Designing a minibinder against the SCAF4 CID domain

The target is the CID domain of human SR-related and CTD-associated factor 4 (SCAF4).

Target sequence: MDAVNAFNQELFSLMDMKPPISRAKMILITKAAIKAIKLYKHVVQIVEKFIKKCKPEYKVPGLYVIDSIVRQSRHQFGTDKDVFGPRFSKNITATFQYLYLCPSEDKSKIVRVLNLWQKNGVFKIEIIQPLLDMAAGTS

Starting binder sequence: SEEELRDRVERAFEAAVDSGSREDVRRFVRIARELLRSPDVSEAFRSFLRTLLSSLRVFSSEYERELFEQ

Modelled complex:
């Protein structure tokens, strides 16, 4: 539980910063999430809550947090042992509905992440394609 | 203070990642290694420095540059 509390504090401190968020900060958030892997369901829930409630300017930083956690987990544990990707995918449609409440100029950054996920096999196309289609509908 | 040192280190790291230049990378590595040799920094700060140093090896990946490039 202390590791989950540390992750929560690290993540929500983003609101004390003006985007763009530094790479060092993203690395620290990611490390805190990995340290809390025994309670990965709480970590994912915390990220989903942050994205739901944050101001528009923090939607893309929240997406970068998901991206950083999943990629680090896949790198460190292997794709078949990663618990974060599958867990994030459970509510990914709802999460992206909130992410698209970003400023209009940030919409292309969301699409860029989705394209990178497809290119690098982070998620299956069956998960990614509906999220890409959502971008066209949110205009 | 360790807060001031953290800010210096973060700025150097960001410069190295953003530019990719040999000069900025060497500057960051030098700063991080000097601080790791210091007896005055906390173990938490040493862990932070080691984390950034290890992350630098992958900062040149096309994925990372494409993700954060304007």
């Amino acid at each position: 539980m202390d590791a989950v509390n540390a992750f929560n504090q690290e993540l929500f401190s983003l609101m004390d910063m003006k985007p763009p968020i530094s790479r060092a900060k993203m690395i620290l958030i990611t490390k805190a999430a990995i340290k809390a892997i025994k309670l990965y369901k709480h970590v994912v829930q915390i990220v989903e809550k942050f994205i739901k409630k944050c101001k528009p300017e923090y939607k893309v930083p929240g997406l970068y947090v998901i991206d950083s956690i999943v990629r680090q987990s896949r790198h460190q544990f292997g794709t078949d042992k990663d618990v974060f990707g599958p867990r994030f995918s459970k509510n990914i449609t709802a999460t992206f509905q909130y992410l698209y409440l970003c400023p209009s100029e940030d919409k292309s950054k969301i699409v860029r992440v989705l394209n990178l996920w497809q290119k690098n096999g982070v998620f299956k196309i069956e998960i990614i394609q509906p999220l890409l289609d959502m971008a066209a509908g949110t205009s | 203070s360790e807060e001031e040192l953290r800010d210096r280190v973060e700025r150097a790291f960001e410069a190295a990642v953003d530019s990719g230049s040999r000069e900025d990378v060497r500057r960051f590595v030098r700063i991080a290694r000097e601080l790791l040799r210091s007896p005055d920094v906390s173990e938490a700060f040493r862990s932070f420095l080691r984390t950034l140093l290890s992350s630098l090896r992958v900062f040149s990946s096309e994925y990372e540059r494409e993700l954060f490039e304007q």

All structures and effects on binding described here are predicted by computation, and none has been measured.

Step 1. The change Y63->Q falls in helix 4 of the starting binder, which has no reliable placement on the target and so no contacts to assign. The modelled interaction gets weaker, and the starting design is retained. The variant's placement is also uncertain, leaving no structural explanation.

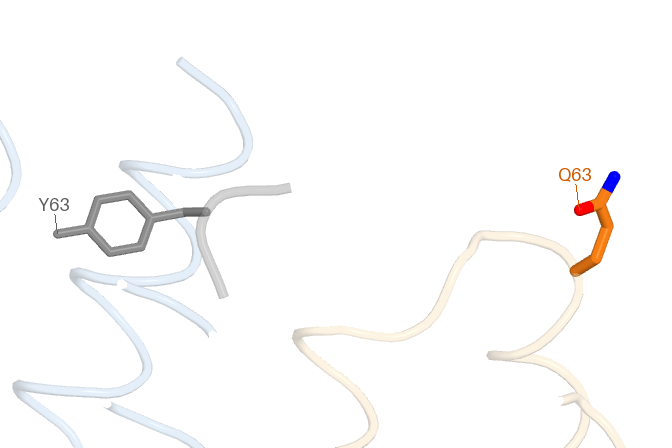
Y63->Q with the old binder overlaid on the new pose, the old side chain gray and the new one orange; target residues, blue in other close-ups, are too distant to draw. The close-ups each come from a single predicted structure, whose polar contacts are dashed; the description keeps to bonds found in a majority of the models.

Step 2. L67->K puts a positive charge into helix 4, replacing a leucine with no defined contacts. This is predicted to boost binding and gives the best design so far. The binder now takes a definite position, with K67 lying against target Y64, V113 and L116 and forming a salt bridge to target D67. Lysine probably suits the site because it combines a long nonpolar stem with a charged tip, outweighing any repulsion from nearby target R71.

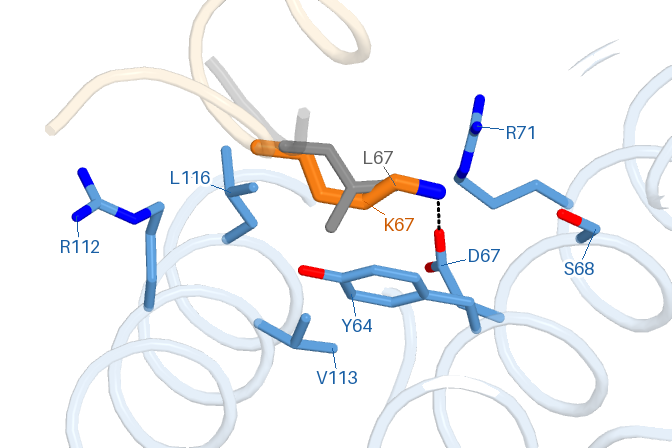
L67->K among target Y64, D67, R71, V113 and L116.

Step 3. F48->M and T51->L come together in helix 3. Binder F48 rests on target L28, while T51 touches and hydrogen bonds to target K31. Predicted binding is about the same, and neither change is kept. L51 spreads across target I27, L28 and K31, but M48 only grazes L28; elsewhere, binder E64 meets target R71. Packing gained at one position may offset packing lost at the other.

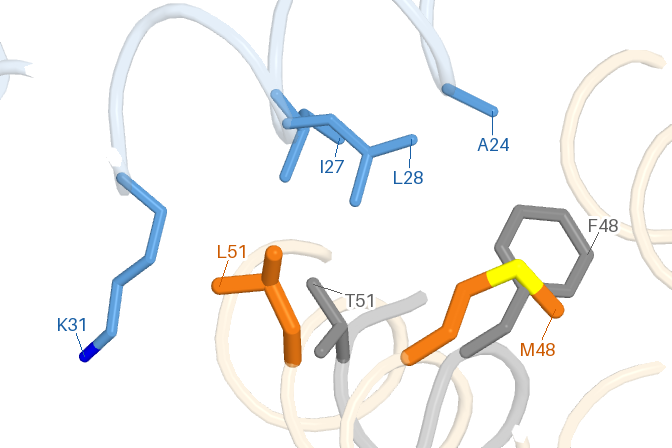
F48->M and T51->L beside target A24, I27, L28 and K31.

Step 4. T51->L is paired with F68->I in helix 4. Binder T51 hydrogen bonds to target K31, and F68 lies against target R23 and Y64. The pair is computed to be slightly favorable, and both changes carry forward. L51 trades the hydrogen bond for nonpolar contact with target I27, L28 and K31, while I68 keeps only Y64. The wider reach of L51 may help, though this step cannot separate the two effects.

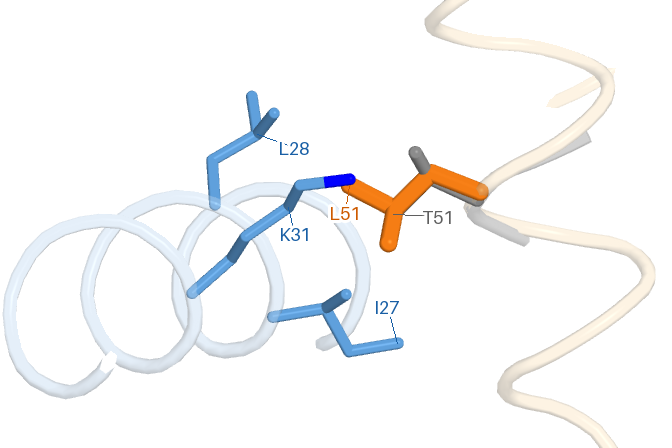
T51->L beside target I27, L28 and K31.

Step 5. V58->L lengthens a helix 3 side chain that just brushes target Q72 and H75. The modelled interaction holds roughly steady, so valine stays. L58 leans on target Q72 and makes a backbone hydrogen bond to target R71, which also gains a hydrogen bond from binder S61. The contacts do not explain why these additions bring no clear benefit.

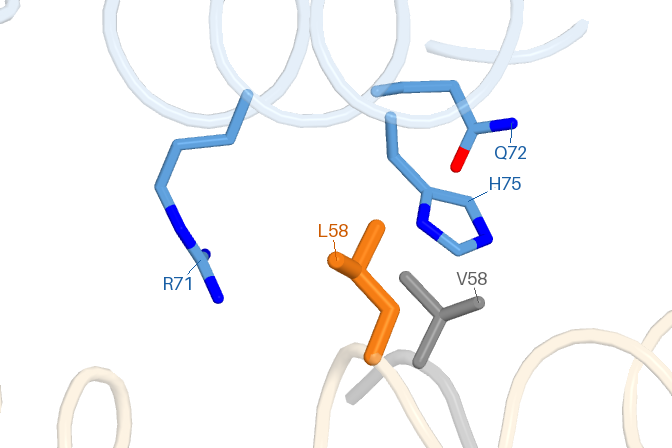
V58->L near target R71, Q72 and H75.

Step 6. L51->Y places an aromatic ring where the binder's leucine covers target I27, L28 and K31. The change is computed to be roughly neutral and is set aside. Y51 hydrogen bonds to the target backbone at I27 and K31 and sits against K31 and Q72. Helix 1 also rearranges its contacts: binder V17 reaches target I27, for example, while binder E10 leaves target A24. These gains and losses seem to balance.

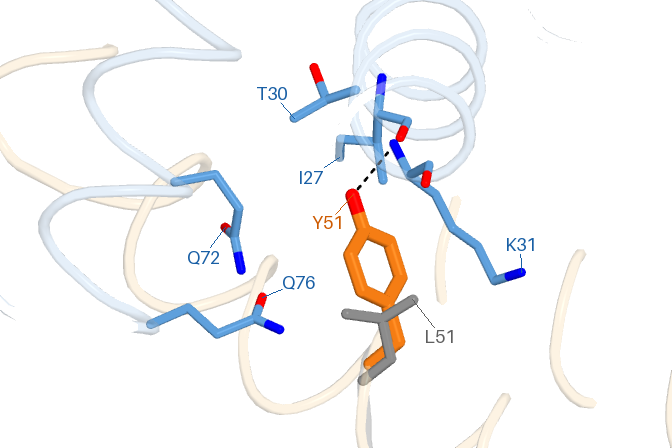
L51->Y with target I27, T30, K31, Q72 and Q76, the old binder overlaid on the new pose.

Step 7. F13->D puts a short, acidic side chain in helix 1, in place of a ring that contacts target R23 and I27. It is predicted to diminish binding sharply, and F13 remains. The variant has no dependable position on the target. A likely cause is the loss of nonpolar packing, together with the cost of placing a charge beside target I27.

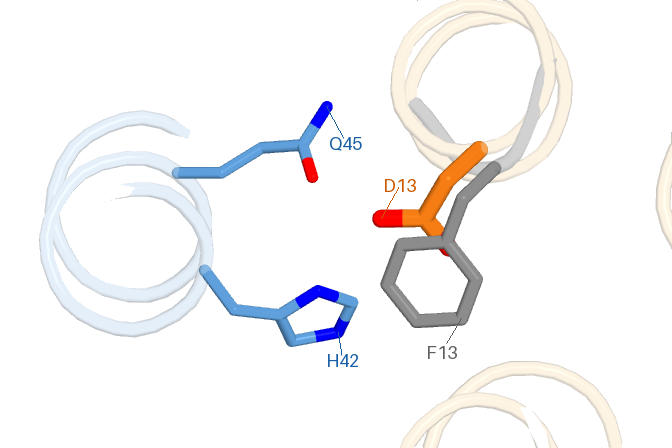
F13->D with target H42 and Q45, the old binder overlaid on the new pose.

Step 8. S19->T in helix 1 accompanies V58->L. Binder S19 has no consistent target contact, and V58 skims target Q72 and H75. The modelled interaction weakens, and both changes are dropped. L58 meets target Q72, while T19 still has no regular partner. Binder E14 loses its contact with target S22 and its hydrogen bond to the R23 backbone, and binder R6 approaches the like-charged target K31. This disturbance of helix 1 may explain the loss, and it implicates T19 or the combination, since L58 alone is neutral in step 5.

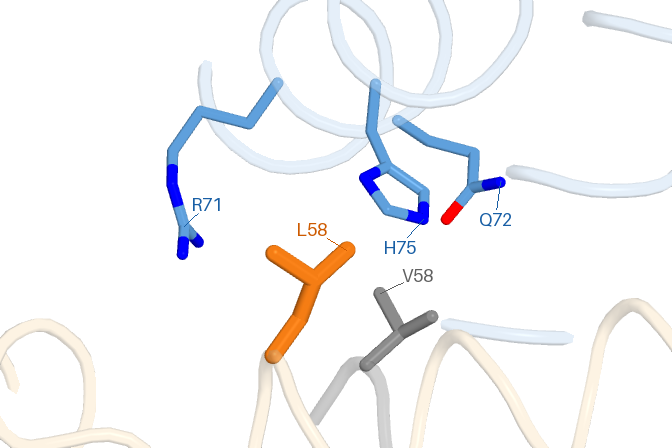
V58->L alongside target R71, Q72 and H75.

Step 9. I68->Y returns a ring to a helix 4 position where isoleucine touches only target Y64. The change is computed to be favorable and joins the best design so far. Y68 spans target R23 and Y64, as the original phenylalanine does. Its broad, flat face probably bridges these residues more easily than a short, branched side chain can.

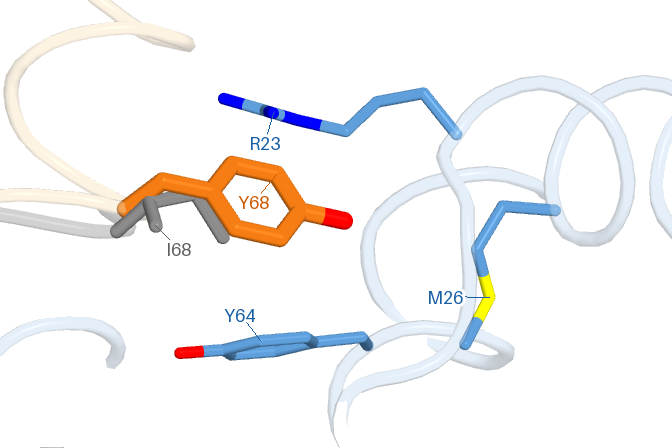
I68->Y beside target R23, M26 and Y64.

Step 10. V58->L is made in the design carrying Y68, where V58 has no lasting contact with the target. The modelled interaction gets stronger, and L58 is adopted. It lies against target R71 and Q72, presumably because its extra length closes a gap. The same change is neutral in step 5, so its value appears to depend on the rest of the binder.

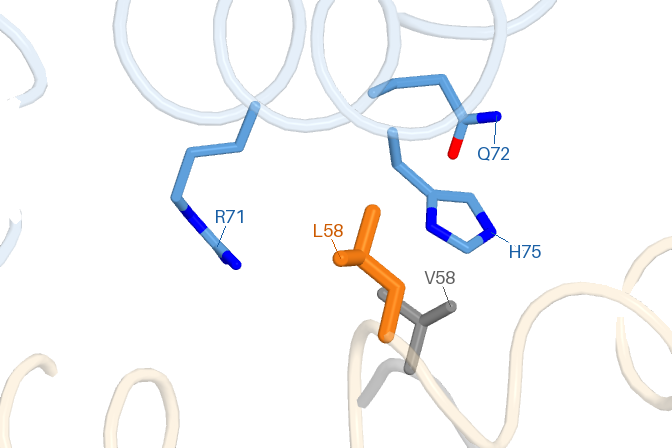
V58->L with target R71, Q72 and H75.

Step 11. L52->W enlarges a helix 3 residue that sits on target A24. This is computed to be strongly unfavorable, so leucine is kept. W52 still reaches only A24. Helix 1 gains contacts around target S22 and A24, but binder F48 leaves A24, L58 leaves target Q72, and K67 loses a backbone hydrogen bond to target R112. The bulky ring may wedge the binder out of its close fit.

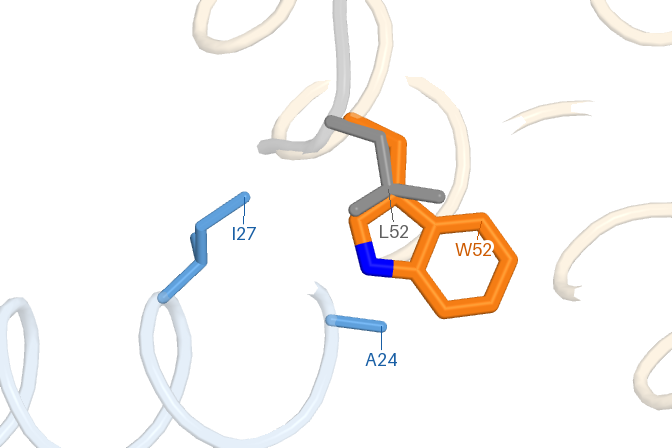
L52->W next to target A24 and I27.

Step 12. F59->W in helix 3 comes with E69->A in the binder's terminal loop. F59 touches target I27, and E69 makes a backbone hydrogen bond to target R112. Together they are predicted to boost binding, and both are kept. W59 reaches target R23, M26, I27 and S68, while A69 preserves the backbone bond. Binder L58 adds target H75, and binder K67 is no longer close to target R71. The larger ring plausibly fills its site better, but neither change is tested alone.

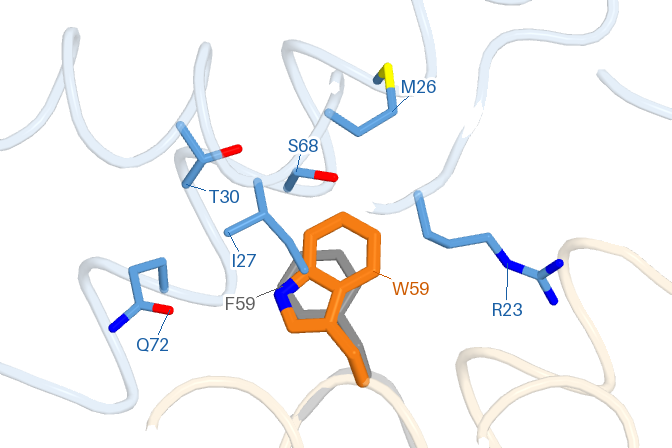
F59->W among target R23, M26, I27, T30, S68 and Q72.

Step 13. D18->A and K67->A remove charges from helices 1 and 4. Binder D18 forms a salt bridge with target R23, and K67 forms one with target D67 while lying along Y64, V113 and L116. The modelled interaction gets far weaker, and the pair is discarded. A18 has no stable partner, and A67 only grazes the target. Binder Y68 gains a hydrogen bond to target D67, but binder E66 loses its salt bridge to target K119. Lost charge pairing and packing probably both contribute.

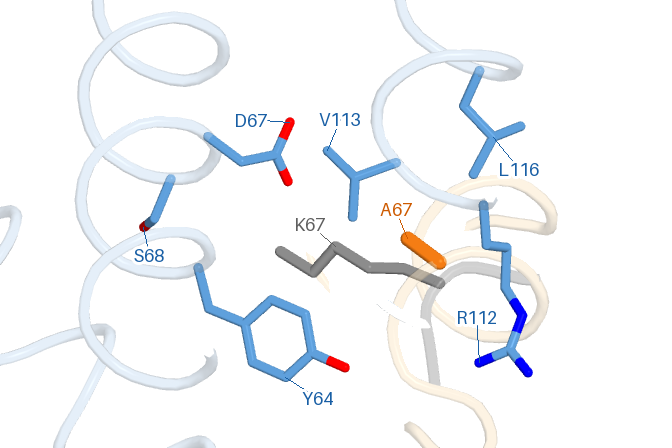
K67->A among target Y64, D67, R112, V113 and L116.

Step 14. L51->T restores the starting residue where leucine now contacts target I27 and K31. The reversal is predicted to diminish binding slightly, and L51 stays. T51 keeps only K31, although binder S54 and K67 gain hydrogen bonds to target K31 and S68, respectively. This suggests a modest benefit from a side chain large enough to reach target I27, as both leucine and tyrosine do.

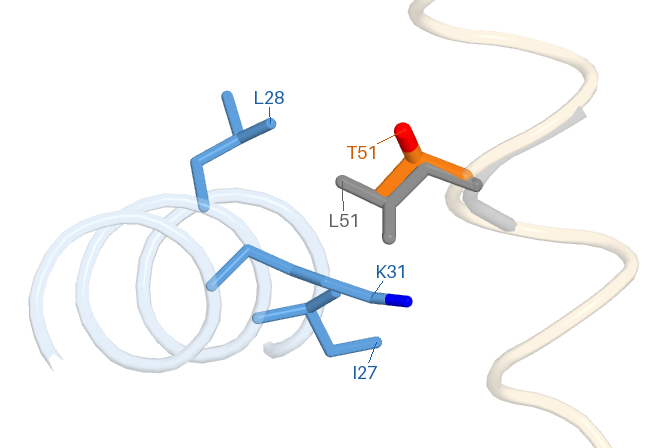
L51->T beside target I27, L28 and K31.

Step 15. D18->A alone removes the binder carboxylate that pairs with target R23. It is computed to be unfavorable and is not carried forward. A18 makes no persistent contact, and binder F13 and E14 lose their packing against target R23 and S22, respectively. The salt bridge probably helps seat helix 1. The penalty is smaller than in step 13, implying that binder K67 contributes as well.

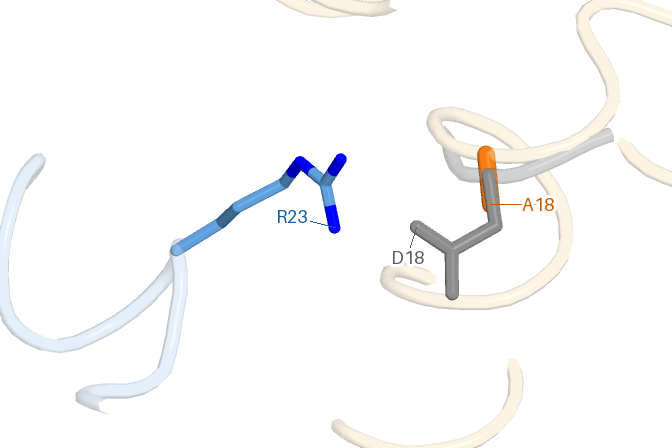
D18->A next to target R23.

Step 16. E64->G removes a helix 4 side chain that forms a salt bridge with target R71 but also lies near the acidic target D67. The modelled interaction gets slightly stronger, making this the best design so far. G64 only brushes target R23. Binder K67 now presses against target D67 and hydrogen bonds to S68, giving up V113 and L116. Relief of charge repulsion may narrowly outweigh the lost contacts.

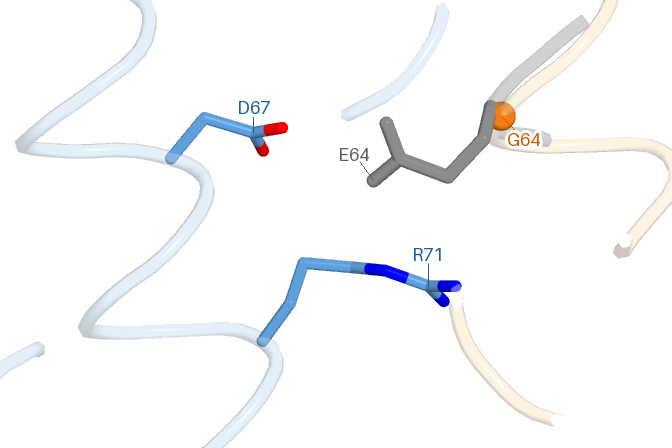
E64->G near target D67 and R71.

Step 17. W59->I substitutes a branched side chain for the helix 3 ring that contacts target R23, M26, I27 and S68. Predicted binding falls steeply, and W59 is retained. The variant cannot be placed reliably. Since both phenylalanine and tryptophan can support a defined complex, the site probably needs the reach of an aromatic ring.

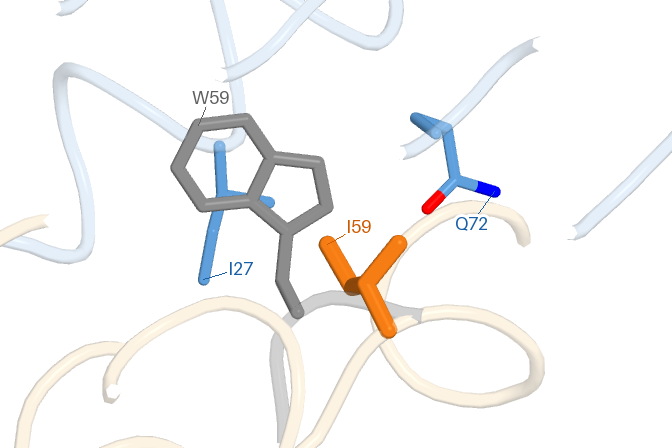
W59->I with target I27 and Q72, the old binder overlaid on the new pose.

Step 18. Y68->Q puts a flexible amide in helix 4, where tyrosine rests on target R23 and Y64. The change is computed to be highly unfavorable, so Y68 stays. No trustworthy arrangement of the complex emerges. Phenylalanine, isoleucine and tyrosine all cover target Y64, which suggests that glutamine offers too little nonpolar surface.

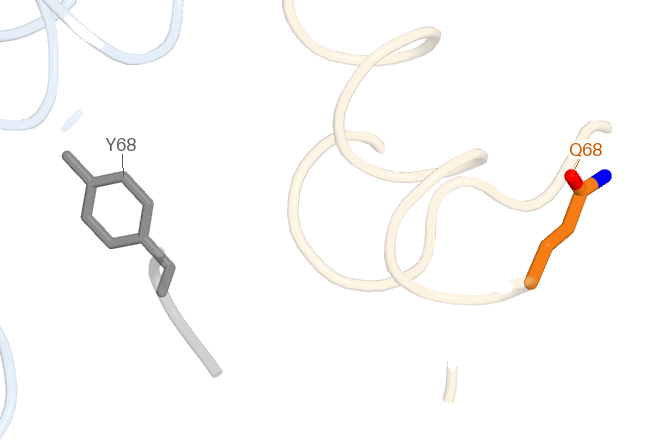
Y68->Q with the old binder overlaid on the new pose and no target residue near enough to draw.

Step 19. F13->W enlarges the helix 1 ring that lies on target I27. The modelled interaction becomes much weaker, and the change is dropped. W13 touches target R23 as well as I27, but binder E14 loses its hydrogen bond to the R23 backbone, V17 leaves R23, and L52 leaves target A24. The extra bulk likely pushes neighboring binder residues off the surface.

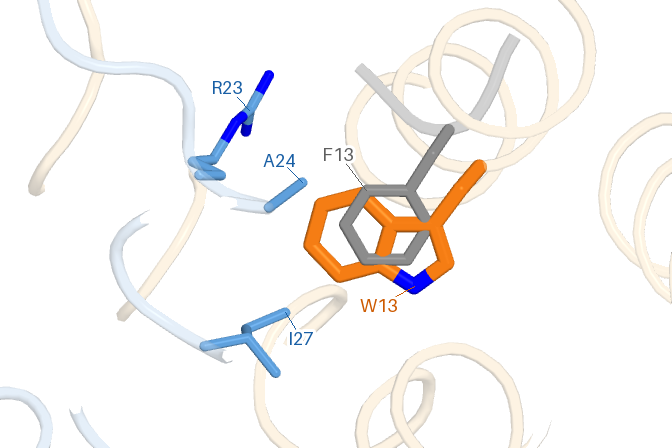
F13->W beside target R23, A24 and I27.

The best design overall comes from step 16 and carries T51->L, V58->L, F59->W, E64->G, L67->K, F68->Y and E69->A. It is predicted to bind far better than the starting design, with a confidently modelled interface.

Final binder sequence: SEEELRDRVERAFEAAVDSGSREDVRRFVRIARELLRSPDVSEAFRSFLRLLLSSLRLWSSEYGREKYAQ

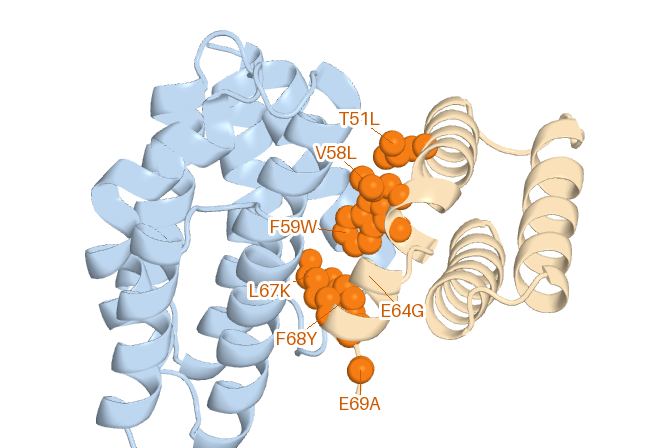
The final complex, with the target pale blue, the binder pale orange and side chains that differ from the start shown as orange spheres.

The predictions favor well-fitted nonpolar side chains over the target helix running from R23 to K31. Binder F13, F48, L51, L52 and W59 supply this packing. Position 13 does best with phenylalanine and position 52 with leucine, while position 59 favors an aromatic ring and position 51 mildly prefers leucine to threonine. Binder Y68 bridges target R23 and Y64, and L58 covers target R71, Q72 and H75, although its benefit appears only once Y68 is present.

They also favor complementary charges: an acid at binder position 18 for target R23, and lysine at binder position 67 for target D67. Binder Y63, which hydrogen bonds to target D67 and W117 in the final model, is preferred to glutamine, though that comparison comes from the poorly placed starting design. The predicted features to avoid are tryptophan at binder positions 13 and 52, aspartate at 13, isoleucine at 59, glutamine at 68, loss of the salt bridges from 18 and 67 and, more mildly, an acid at 64 beside target D67.